Interviewer: The target is a diacylglycerol kinase, with this sequence: MKRKICYILNPISGTGSKDMLSNVVAKETLKAGIAFQFFPSVASGDYSFLFDTITEERYTDVVIIGGDGTVNQVIDSLKHLPVRFGIIPSGSGNGLAFGAGIPKTPVKALKVIFKNRWMPVDGFRVNGKFACMLCGLGFDAKVAHDFANAPQRGLMTYVNQVFKNFFGAKPYLFKIKLAETQFETGAYFISIANSNQFGNHFTIAPKASLNDGLLDVVIVTEQSKMAMLYNTLIQIGGMNKVQAVEAVRKKRGIIYFQTSSIRISNRNEAPMHIDGEPVATEKKLNIEIEKSCFNLLSDYL

The starting design is a 78-residue minibinder: SVSVRRLVLQVERLIFQYMDDLEGFLKALRELKREYINIVRQGDGDEEDRRMEKELYAFFKAVKKKFEEYAERKRRAQ

The two are predicted to dock like this:
Amino acid sequence: MKRKICYILNPISGTGSKDMLSNVVAKETLKAGIAFQFFPSVASGDYSFLFDTITEERYTDVVIIGGDGTVNQVIDSLKHLPVRFGIIPSGSGNGLAFGAGIPKTPVKALKVIFKNRWMPVDGFRVNGKFACMLCGLGFDAKVAHDFANAPQRGLMTYVNQVFKNFFGAKPYLFKIKLAETQFETGAYFISIANSNQFGNHFTIAPKASLNDGLLDVVIVTEQSKMAMLYNTLIQIGGMNKVQAVEAVRKKRGIIYFQTSSIRISNRNEAPMHIDGEPVATEKKLNIEIEKSCFNLLSDYL
Amino acid sequence: SVSVRRLVLQVERLIFQYMDDLEGFLKALRELKREYINIVRQGDGDEEDRRMEKELYAFFKAVKKKFEEYAERKRRAQ
């Protein structure tokens, strides 16, 4: 079947001229001989209104022109359809595009899309909310909330904010529930990602395995608590499907491990984000993998 | 274009991850800086990209300085 692309873009572009971007996309798509149409992104984040259009008019591809939030929403709404997803990075956050090696300039991103190479990508759910890459609890999420309240400040203004957050920090207390047991730990933050090849600049735990159906968990805690946490994970690992336990670097409060399931009790109400977007804090988190839940247009091997 | 939100988040993660390891922090910070400079240099090279590159150098310099000051204060308190 011939390709037909459904482009989704924000009617009000962050670059100051949506006409320039849409004109470039239209021009390049026409040159490639591919049928297409533009559709607006919506504030509700619900793209079910495109279901009949995509099905009846036989669109093969959905290409998001936007940032992480729009990408998450469109994929969550439309991933049940037999389409491939592409990304033209735009906006304030482009984590999935960056992790997938998608070029930042529109013309280069379009060349990746036009090559028609794609791969299945895992996602996961946090209390039913879809995540493409990661979920964060604690001080990791505090930046996302701070930024949502003041998105257009200059880069230098955030230097002091980052260190202010750090100097006042105390660990949050969590209860971690695995398949067969549970344990308590303090953490400045917990990061959870699926085992996919789109890694990020999370410099401590680059060991995410491709397509193995495991969650990667990073816990950053006080140095004095490291040995106890490490030993606990080693002791319970075999029966709880915990593997690859690693105390990363000697002078550090960083534990990495993989697991097939995890639930988190968040009694101290550590702030949360999903894919960099702030979300309402939950006291209990149930985290479930959605294996190979969408196809992403990418040159990523 | 450079995502300011993502950069700031990544820097905060590095500070917490390397709070007891100055050499590790500096290495990770240099690698992060290199990556963001490469992103800007892969752009069209217009005035916005050149301005962002200048801002990135100033930002990373300020972060490095503040973390070095923290590490020094921590060393003296031990």
């Amino acid at each position: 079947m011939k390709r037909k692309i459904c482009y989704i873009l924000n009617p009000i572009s962050g670059t100051g001229s949506k006409d320039m971007l849409s004109n470039v996309v239209a021009k390049e798509t026409l040159k490639a001989g591919i049928a297409f149409q533009f559709f607006p992104s919506v504030a509700s984040g619900d793209y079910s209104f495109l279901f009949d259009t995509i099905t009846e008019e036989r669109y093969t591809d959905v290409v998001i022109i936007g940032g992480d939030g729009t990408v998450n929403q469109v994929i969550d709404s439309l991933k049940h359809l037999p389409v491939r997803f592409g990304i033209i990075p735009s906006g304030s956050g482009n984590g999935l595009a960056f992790g997938a090696g998608i070029p930042k300039t529109p013309v280069k991103a379009l060349k990746v899309i036009f090559k028609n190479r794609w791969m299945p990508v895992d996602g996961f759910r946090v209390n039913g909310k879809f995540a493409c890459m990661l979920c964060g609890l604690g001080f990791d999420a505090k930046v996302a909330h701070d930024f949502a309240n003041a998105p257009q400040r200059g880069l230098m203004t955030y230097v002091n904010q980052v260190f202010k957050n750090f100097f006042g920090a105390k660990p949050y207390l969590f209860k971690i529930k695995l398949a067969e047991t549970q344990f308590e730990t303090g953490a400045y933050f917990i990061s959870i990602a699926n085992s996919n090849q789109f890694g990020n600049h999370f410099t401590i735990a680059p060991k995410a395995s491709l397509n193995d159906g495991l969650l990667d968990v990073v816990i950053v805690t006080e140095q004095s608590k490291m040995a106890m946490l490490y030993n606990t994970l080693i002791q319970i690992g075999g029966m709880n499907k915990v593997q690859a336990v690693e105390a990363v670097r000697k002078k550090r409060g960083i534990i990495y491990f993989q697991t097939s399931s995890i639930r988190i009790s968040n009694r101290n109400e550590a702030p949360m984000h999903i894919d960099g977007e702030p979300v309402a804090t939950e006291k209990k988190l149930n985290i479930e993998i959605e294996k190979s839940c969408f196809n992403l247009l990418s040159d990523y091997l | 274009s450079v995502s300011v939100r993502r950069l700031v988040l990544q820097v905060e993660r590095l500070i917490f991850q390397y709070m007891d390891d100055l050499e590790g922090f500096l290495k990770a910070l240099r690698e992060l800086k290199r990556e963001y400079i490469n992103i800007v240099r892969q752009g069209d090279g217009d005035e916005e990209d050149r301005r962002m590159e200048k801002e990135l150098y100033a930002f990373f310099k300020a972060v490095k300085k503040k973390f070095e000051e923290y590490a020094e204060r921590k060393r003296r308190a031990q």

How does it sit?

Designer: Its first helix lies along target residues including Phe139, Asp140, Phe166 and Phe189. The second touches His201, and the third covers Leu155, Val159 and Phe163. All structures and binding effects here are predictions, not laboratory measurements.

Interviewer: Round one edits the binder with Ser3Asp/Ile15Leu/Arg51Lys. Ser3 grazes target Ser92, Ile15 meets Phe163 and Phe166, and Arg51 has no steady contact.

Designer: This is expected to help and becomes the running best. Asp3 touches target Gly93 and hydrogen-bonds to Asn94's backbone, Leu15 adds Val162, and Lys51 stays free. Either gain could contribute.

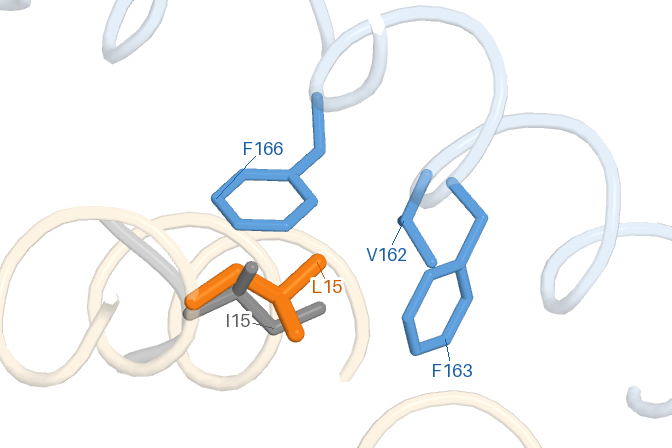
Ile15Leu beside target Val162, Phe163 and Phe166, with the old side chain gray, the new orange and the target blue. Each close-up shows one of several predicted models, with close polar atoms joined by dashes; the text counts only contacts that most of the models share.

Interviewer: What about Asp3Glu/Glu12Ala? Asp3 makes that backbone bond, and Glu12 touches target Val143.

Designer: The pair is computed to be unfavorable and is dropped. Glu3 trades the bond for contact with target Phe98, perhaps because it is longer. Ala12 keeps Val143, but binder Leu15 loses Val162.

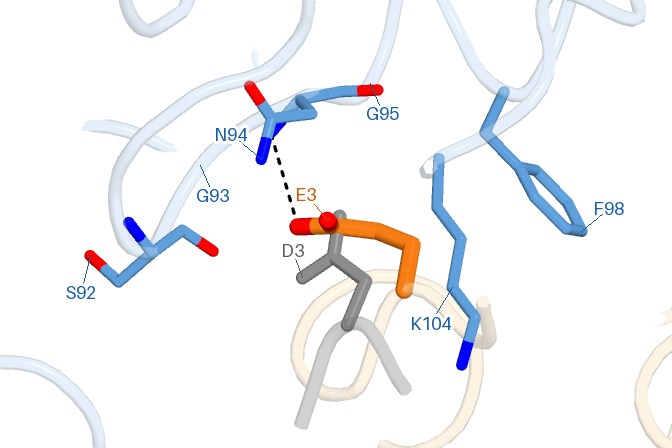
Asp3Glu near target Gly93, Asn94 and Phe98.

Interviewer: And Ala28Met/Glu35Ile? Ala28 has no stable partner, while Glu35 skims target Asn200 and His201.

Designer: That is predicted to destabilize the complex greatly, so it is set aside. No reliable pose emerges, leaving no contacts to explain it.

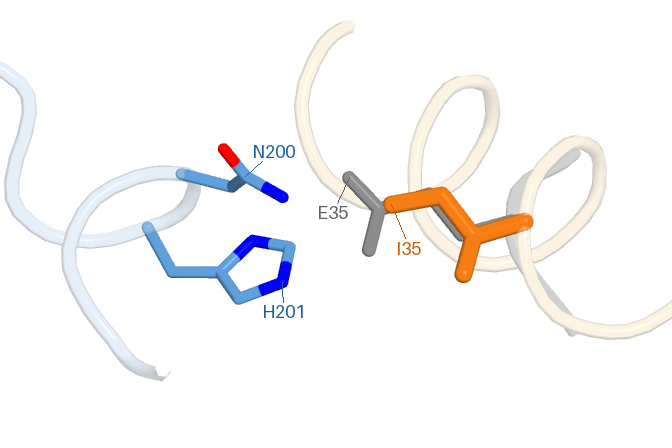
Glu35Ile, overlaid on the earlier pose, near target Asn200 and His201.

Interviewer: Next is Phe16Tyr/Glu35Arg/Glu55Tyr. Phe16 nestles among target Phe139, Phe166, Ala169, Tyr188 and Phe189. Glu35 is peripheral, and Glu55 touches Leu155.

Designer: These are expected to hurt badly and are discarded. Tyr16 keeps its neighbors and bonds to target Asn165's backbone, Arg35 stays peripheral, and Tyr55 only brushes Leu155. A hydroxyl may be costly in that greasy pocket, but binder Val4, Tyr18 and Leu56 also lose contacts.

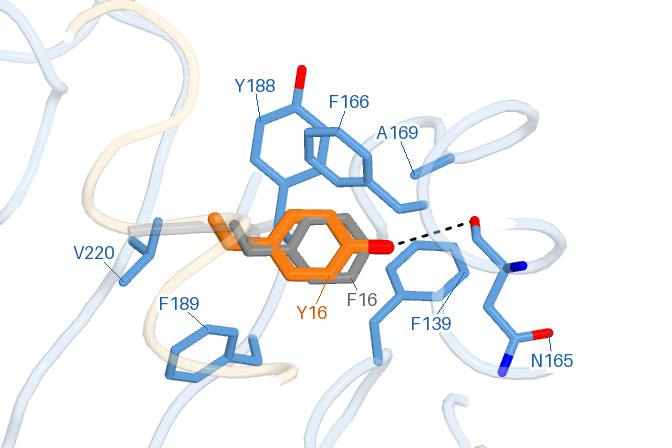
Phe16Tyr among target Phe139, Asn165, Phe166, Tyr188 and Phe189.

Interviewer: How about Arg13Phe/Glu55Ser? Arg13 forms a salt bridge with target Asp140 and lies against Phe189 and Phe202. Glu55 touches Leu155.

Designer: This is expected to be a stronger binder and becomes the running best. The pose shifts, and Phe13 contacts target Phe189, Phe198, Phe202, Val218, Val220 and Ile254, while Ser55 grazes Leu155. Binder Arg6 gains a bond to Asn196's backbone, and Glu12 approaches the like-charged Asp140. Covering that nonpolar patch plausibly outweighs losing the salt bridges from binder Arg13 and Arg5, though Ser55 may contribute.

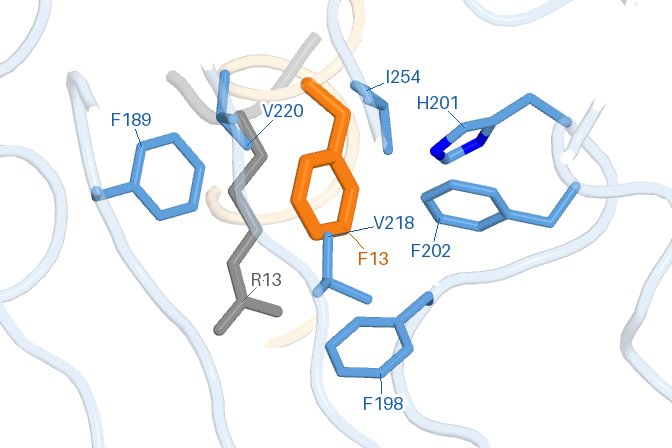
Arg13Phe among target Phe189, Phe198, Phe202, Val218, Val220 and Ile254.

Interviewer: Then comes Met19Arg/Ser55Met. Met19 rests on target Phe166, and Ser55 hardly reaches Leu155.

Designer: The result is computed to be strongly unfavorable and is not kept. Arg19 retains Phe166, and Met55 settles against Leu155. Charge beside an aromatic patch may be costly. Binder Arg6 also loses its backbone bond.

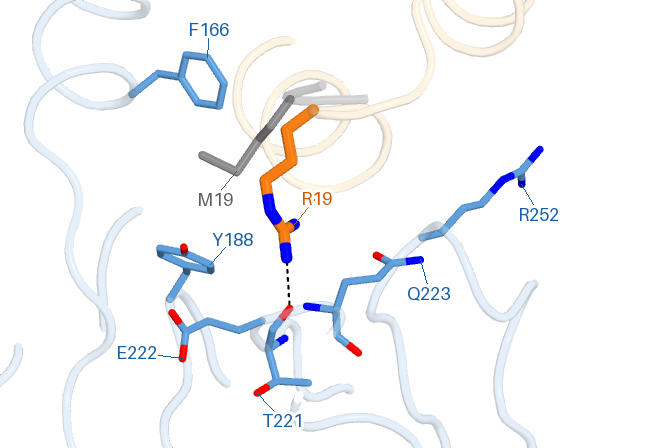
Met19Arg near target Phe166, Tyr188 and Glu222.

Interviewer: What of Phe13Trp/Phe16Tyr? Both phenylalanines sit in their nonpolar pockets.

Designer: They are predicted to destabilize the complex sharply, so both phenylalanines stay. Trp13 keeps only target Phe202 and Val218, and Tyr16 loses Phe139, Ala169 and Phe189. The larger side chains probably fit poorly together.

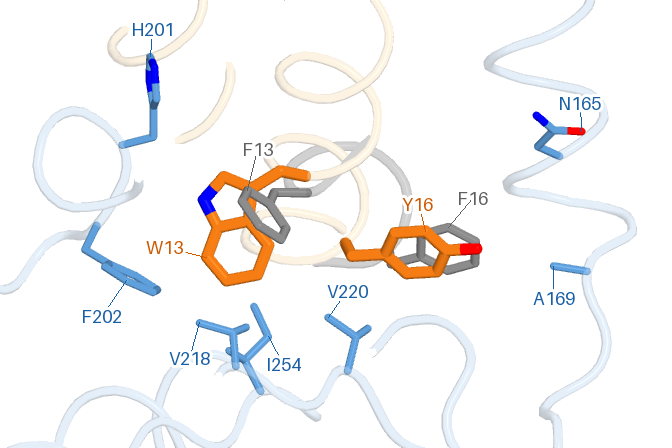
Phe13Trp/Phe16Tyr near target Ala169, Phe202, Val218 and Val220.

Interviewer: And Val4Ser/Glu12Asp? Val4 touches target Leu155 and Tyr158. Glu12 now lies along Phe139, Asp140, Val162 and Phe189.

Designer: This is expected to be a weaker binder, and the running best stands. Ser4 merely skims Leu155. Asp12 retains Phe139 but remains near Asp140's charge, so it seems to sacrifice packing without escaping repulsion.

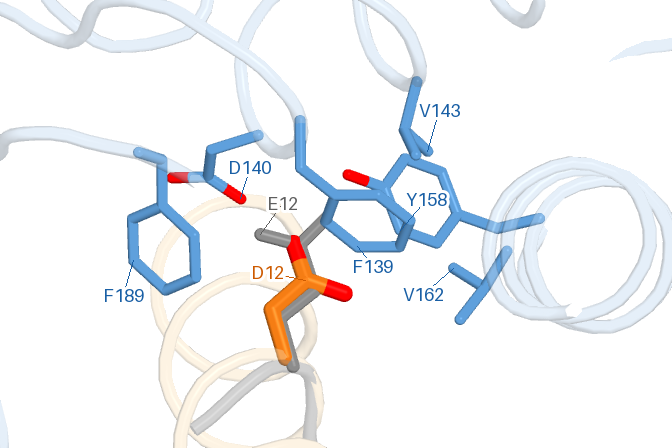
Glu12Asp near target Phe139, Asp140, Val162 and Phe189.

Interviewer: Now Ser1Asp/Phe16Leu. Ser1 brushes target Lys104, and Phe16 occupies its aromatic pocket, which now includes Val220.

Designer: The pair is expected to hurt considerably and is dropped. Asp1 makes a backbone hydrogen bond with Lys104, but Leu16 holds only Val220, suggesting that nonpolar character without the ring is insufficient. Binder Asp44 also loses its salt bridge to target Lys108.

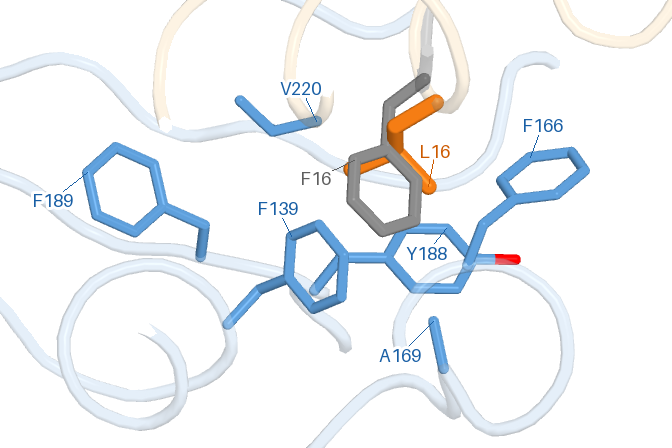
Phe16Leu among target Phe139, Phe166, Tyr188, Phe189 and Val220.

Interviewer: What about Arg5Thr/Phe13Met? Arg5 touches target Gly276, and Phe13 spans the patch around Phe189 and Phe202.

Designer: Predicted binding is about unchanged, and the running best stays. Thr5 has no lasting contact, while Met13 keeps Phe189 and Ile254. A flexible nonpolar chain may suffice there. Binder Arg6's bond disappears here too, so its loss alone probably cannot explain the setbacks.

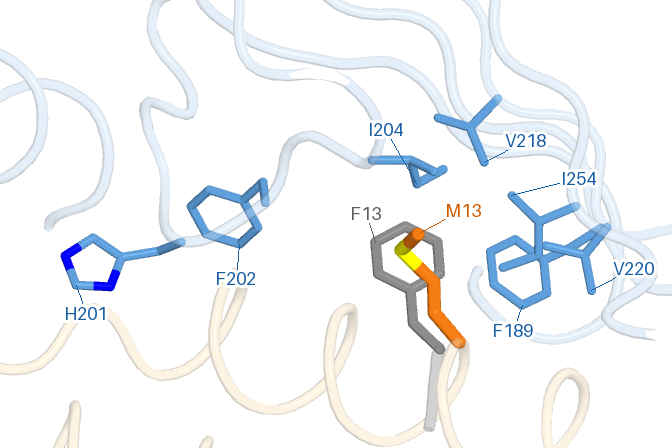
Phe13Met near target Phe189, Phe202 and Ile254.

Interviewer: Next is Arg5Glu/Leu56Lys. Arg5 meets target Gly276, and Leu56 grazes Leu155.

Designer: This is computed to be highly unfavorable and is discarded. The pose moves, Glu5 meets target His273, and Lys56 stays marginal. An acid near target Asp140 and Glu277 might be repelled, or lysine might disturb the binder's own packing. The contacts don't settle it.

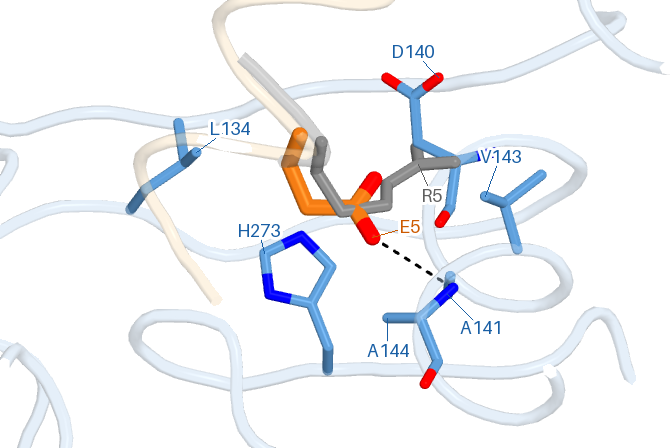
Arg5Glu, with the old binder overlaid on the new pose, near target Asp140, Val143 and His273.

Interviewer: And Glu12His/Ala62Lys/Lys66Tyr? Glu12 lies across target Phe139, Asp140, Val162 and Phe189, Ala62 meets Met156 and Val159, and Lys66 meets Phe163.

Designer: Expect a much weaker binder, so none is kept. His12 hydrogen-bonds to Val162's backbone, Lys62 keeps its neighbors, and Tyr66 adds Val159 and a bond to target Asn160. Yet binder Phe13 loses Phe198 and Phe16 loses Phe189, so the new bonds may come at the expense of central packing.

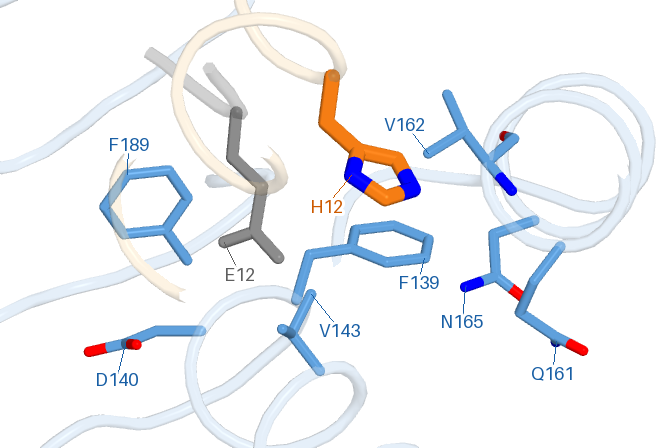
Glu12His near target Phe139, Asp140, Val162 and Asn165.

Interviewer: How about Glu35Ile/Leu56Tyr/Phe67Ile? Glu35 skims target Asn200, Leu56 skims Leu155, and Phe67 contacts Phe163 and Phe166.

Designer: These are predicted to destabilize the complex severely and are dropped. Ile35 has no steady partner, Tyr56 brushes target Phe98, and Ile67 loses Phe166. The missing ring may matter, though Ile35 also appeared in round three's setback.

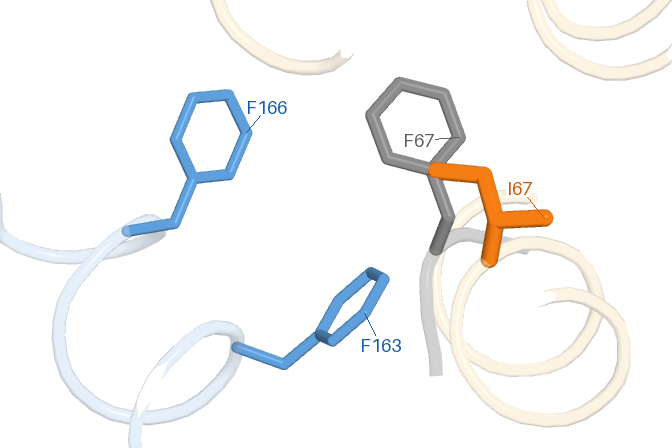
Phe67Ile beside target Phe163 and Phe166.

Interviewer: Then Gln10His/Glu12Ser. Gln10 grazes the target loop from Phe198 to His201, and Glu12 lies between Phe139, Asp140, Val162 and Phe189.

Designer: The pair is expected to hurt greatly and is not kept. The pose shifts, His10 meets Phe198, and Ser12 retains only Phe139. Binder Leu9 loses Phe189 and Phe198. Glutamate's reach may help seat the helix despite its charge.

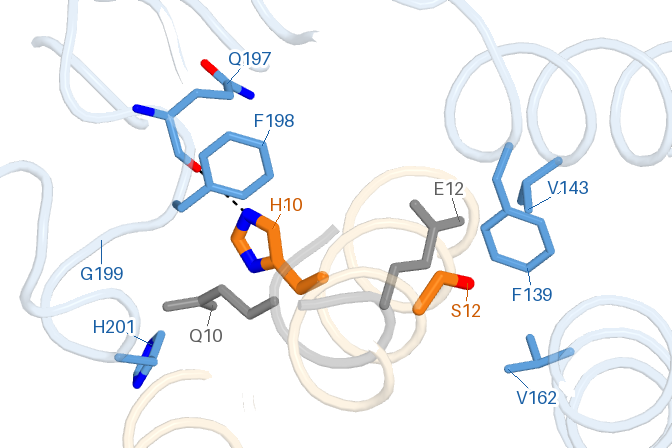
Gln10His/Glu12Ser near target Phe139, Val162 and Phe198.

Interviewer: Which design is best overall?

Designer: Round five's, carrying Ser3Asp/Arg13Phe/Ile15Leu/Arg51Lys/Glu55Ser. It has a confidently modelled interface and is expected to be a much stronger binder than the start: SVDVRRLVLQVEFLLFQYMDDLEGFLKALRELKREYINIVRQGDGDEEDRKMEKSLYAFFKAVKKKFEEYAERKRRAQ

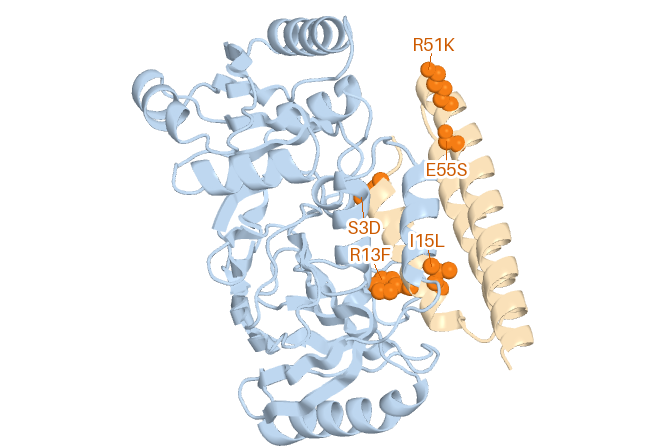
The final complex, with the target pale blue, the binder pale orange and the changed side chains as orange spheres.

Interviewer: So what does this target want?

Designer: The predictions favor broad nonpolar packing. On the binder, that means phenylalanine at 16, phenylalanine or possibly methionine at 13, and leucines at 9 and 15. Phe59, Val63, Phe67 and Tyr70 cover the target stretch from Leu155 to Phe167. Glutamate is favored at 12, since every variant replacing it fares worse.

The predictions argue against tyrosine or leucine at 16, tryptophan at 13, isoleucine at 35 or 67, and trading central packing for extra hydrogen bonds. Every edit comes with others, so these preferences remain inferences.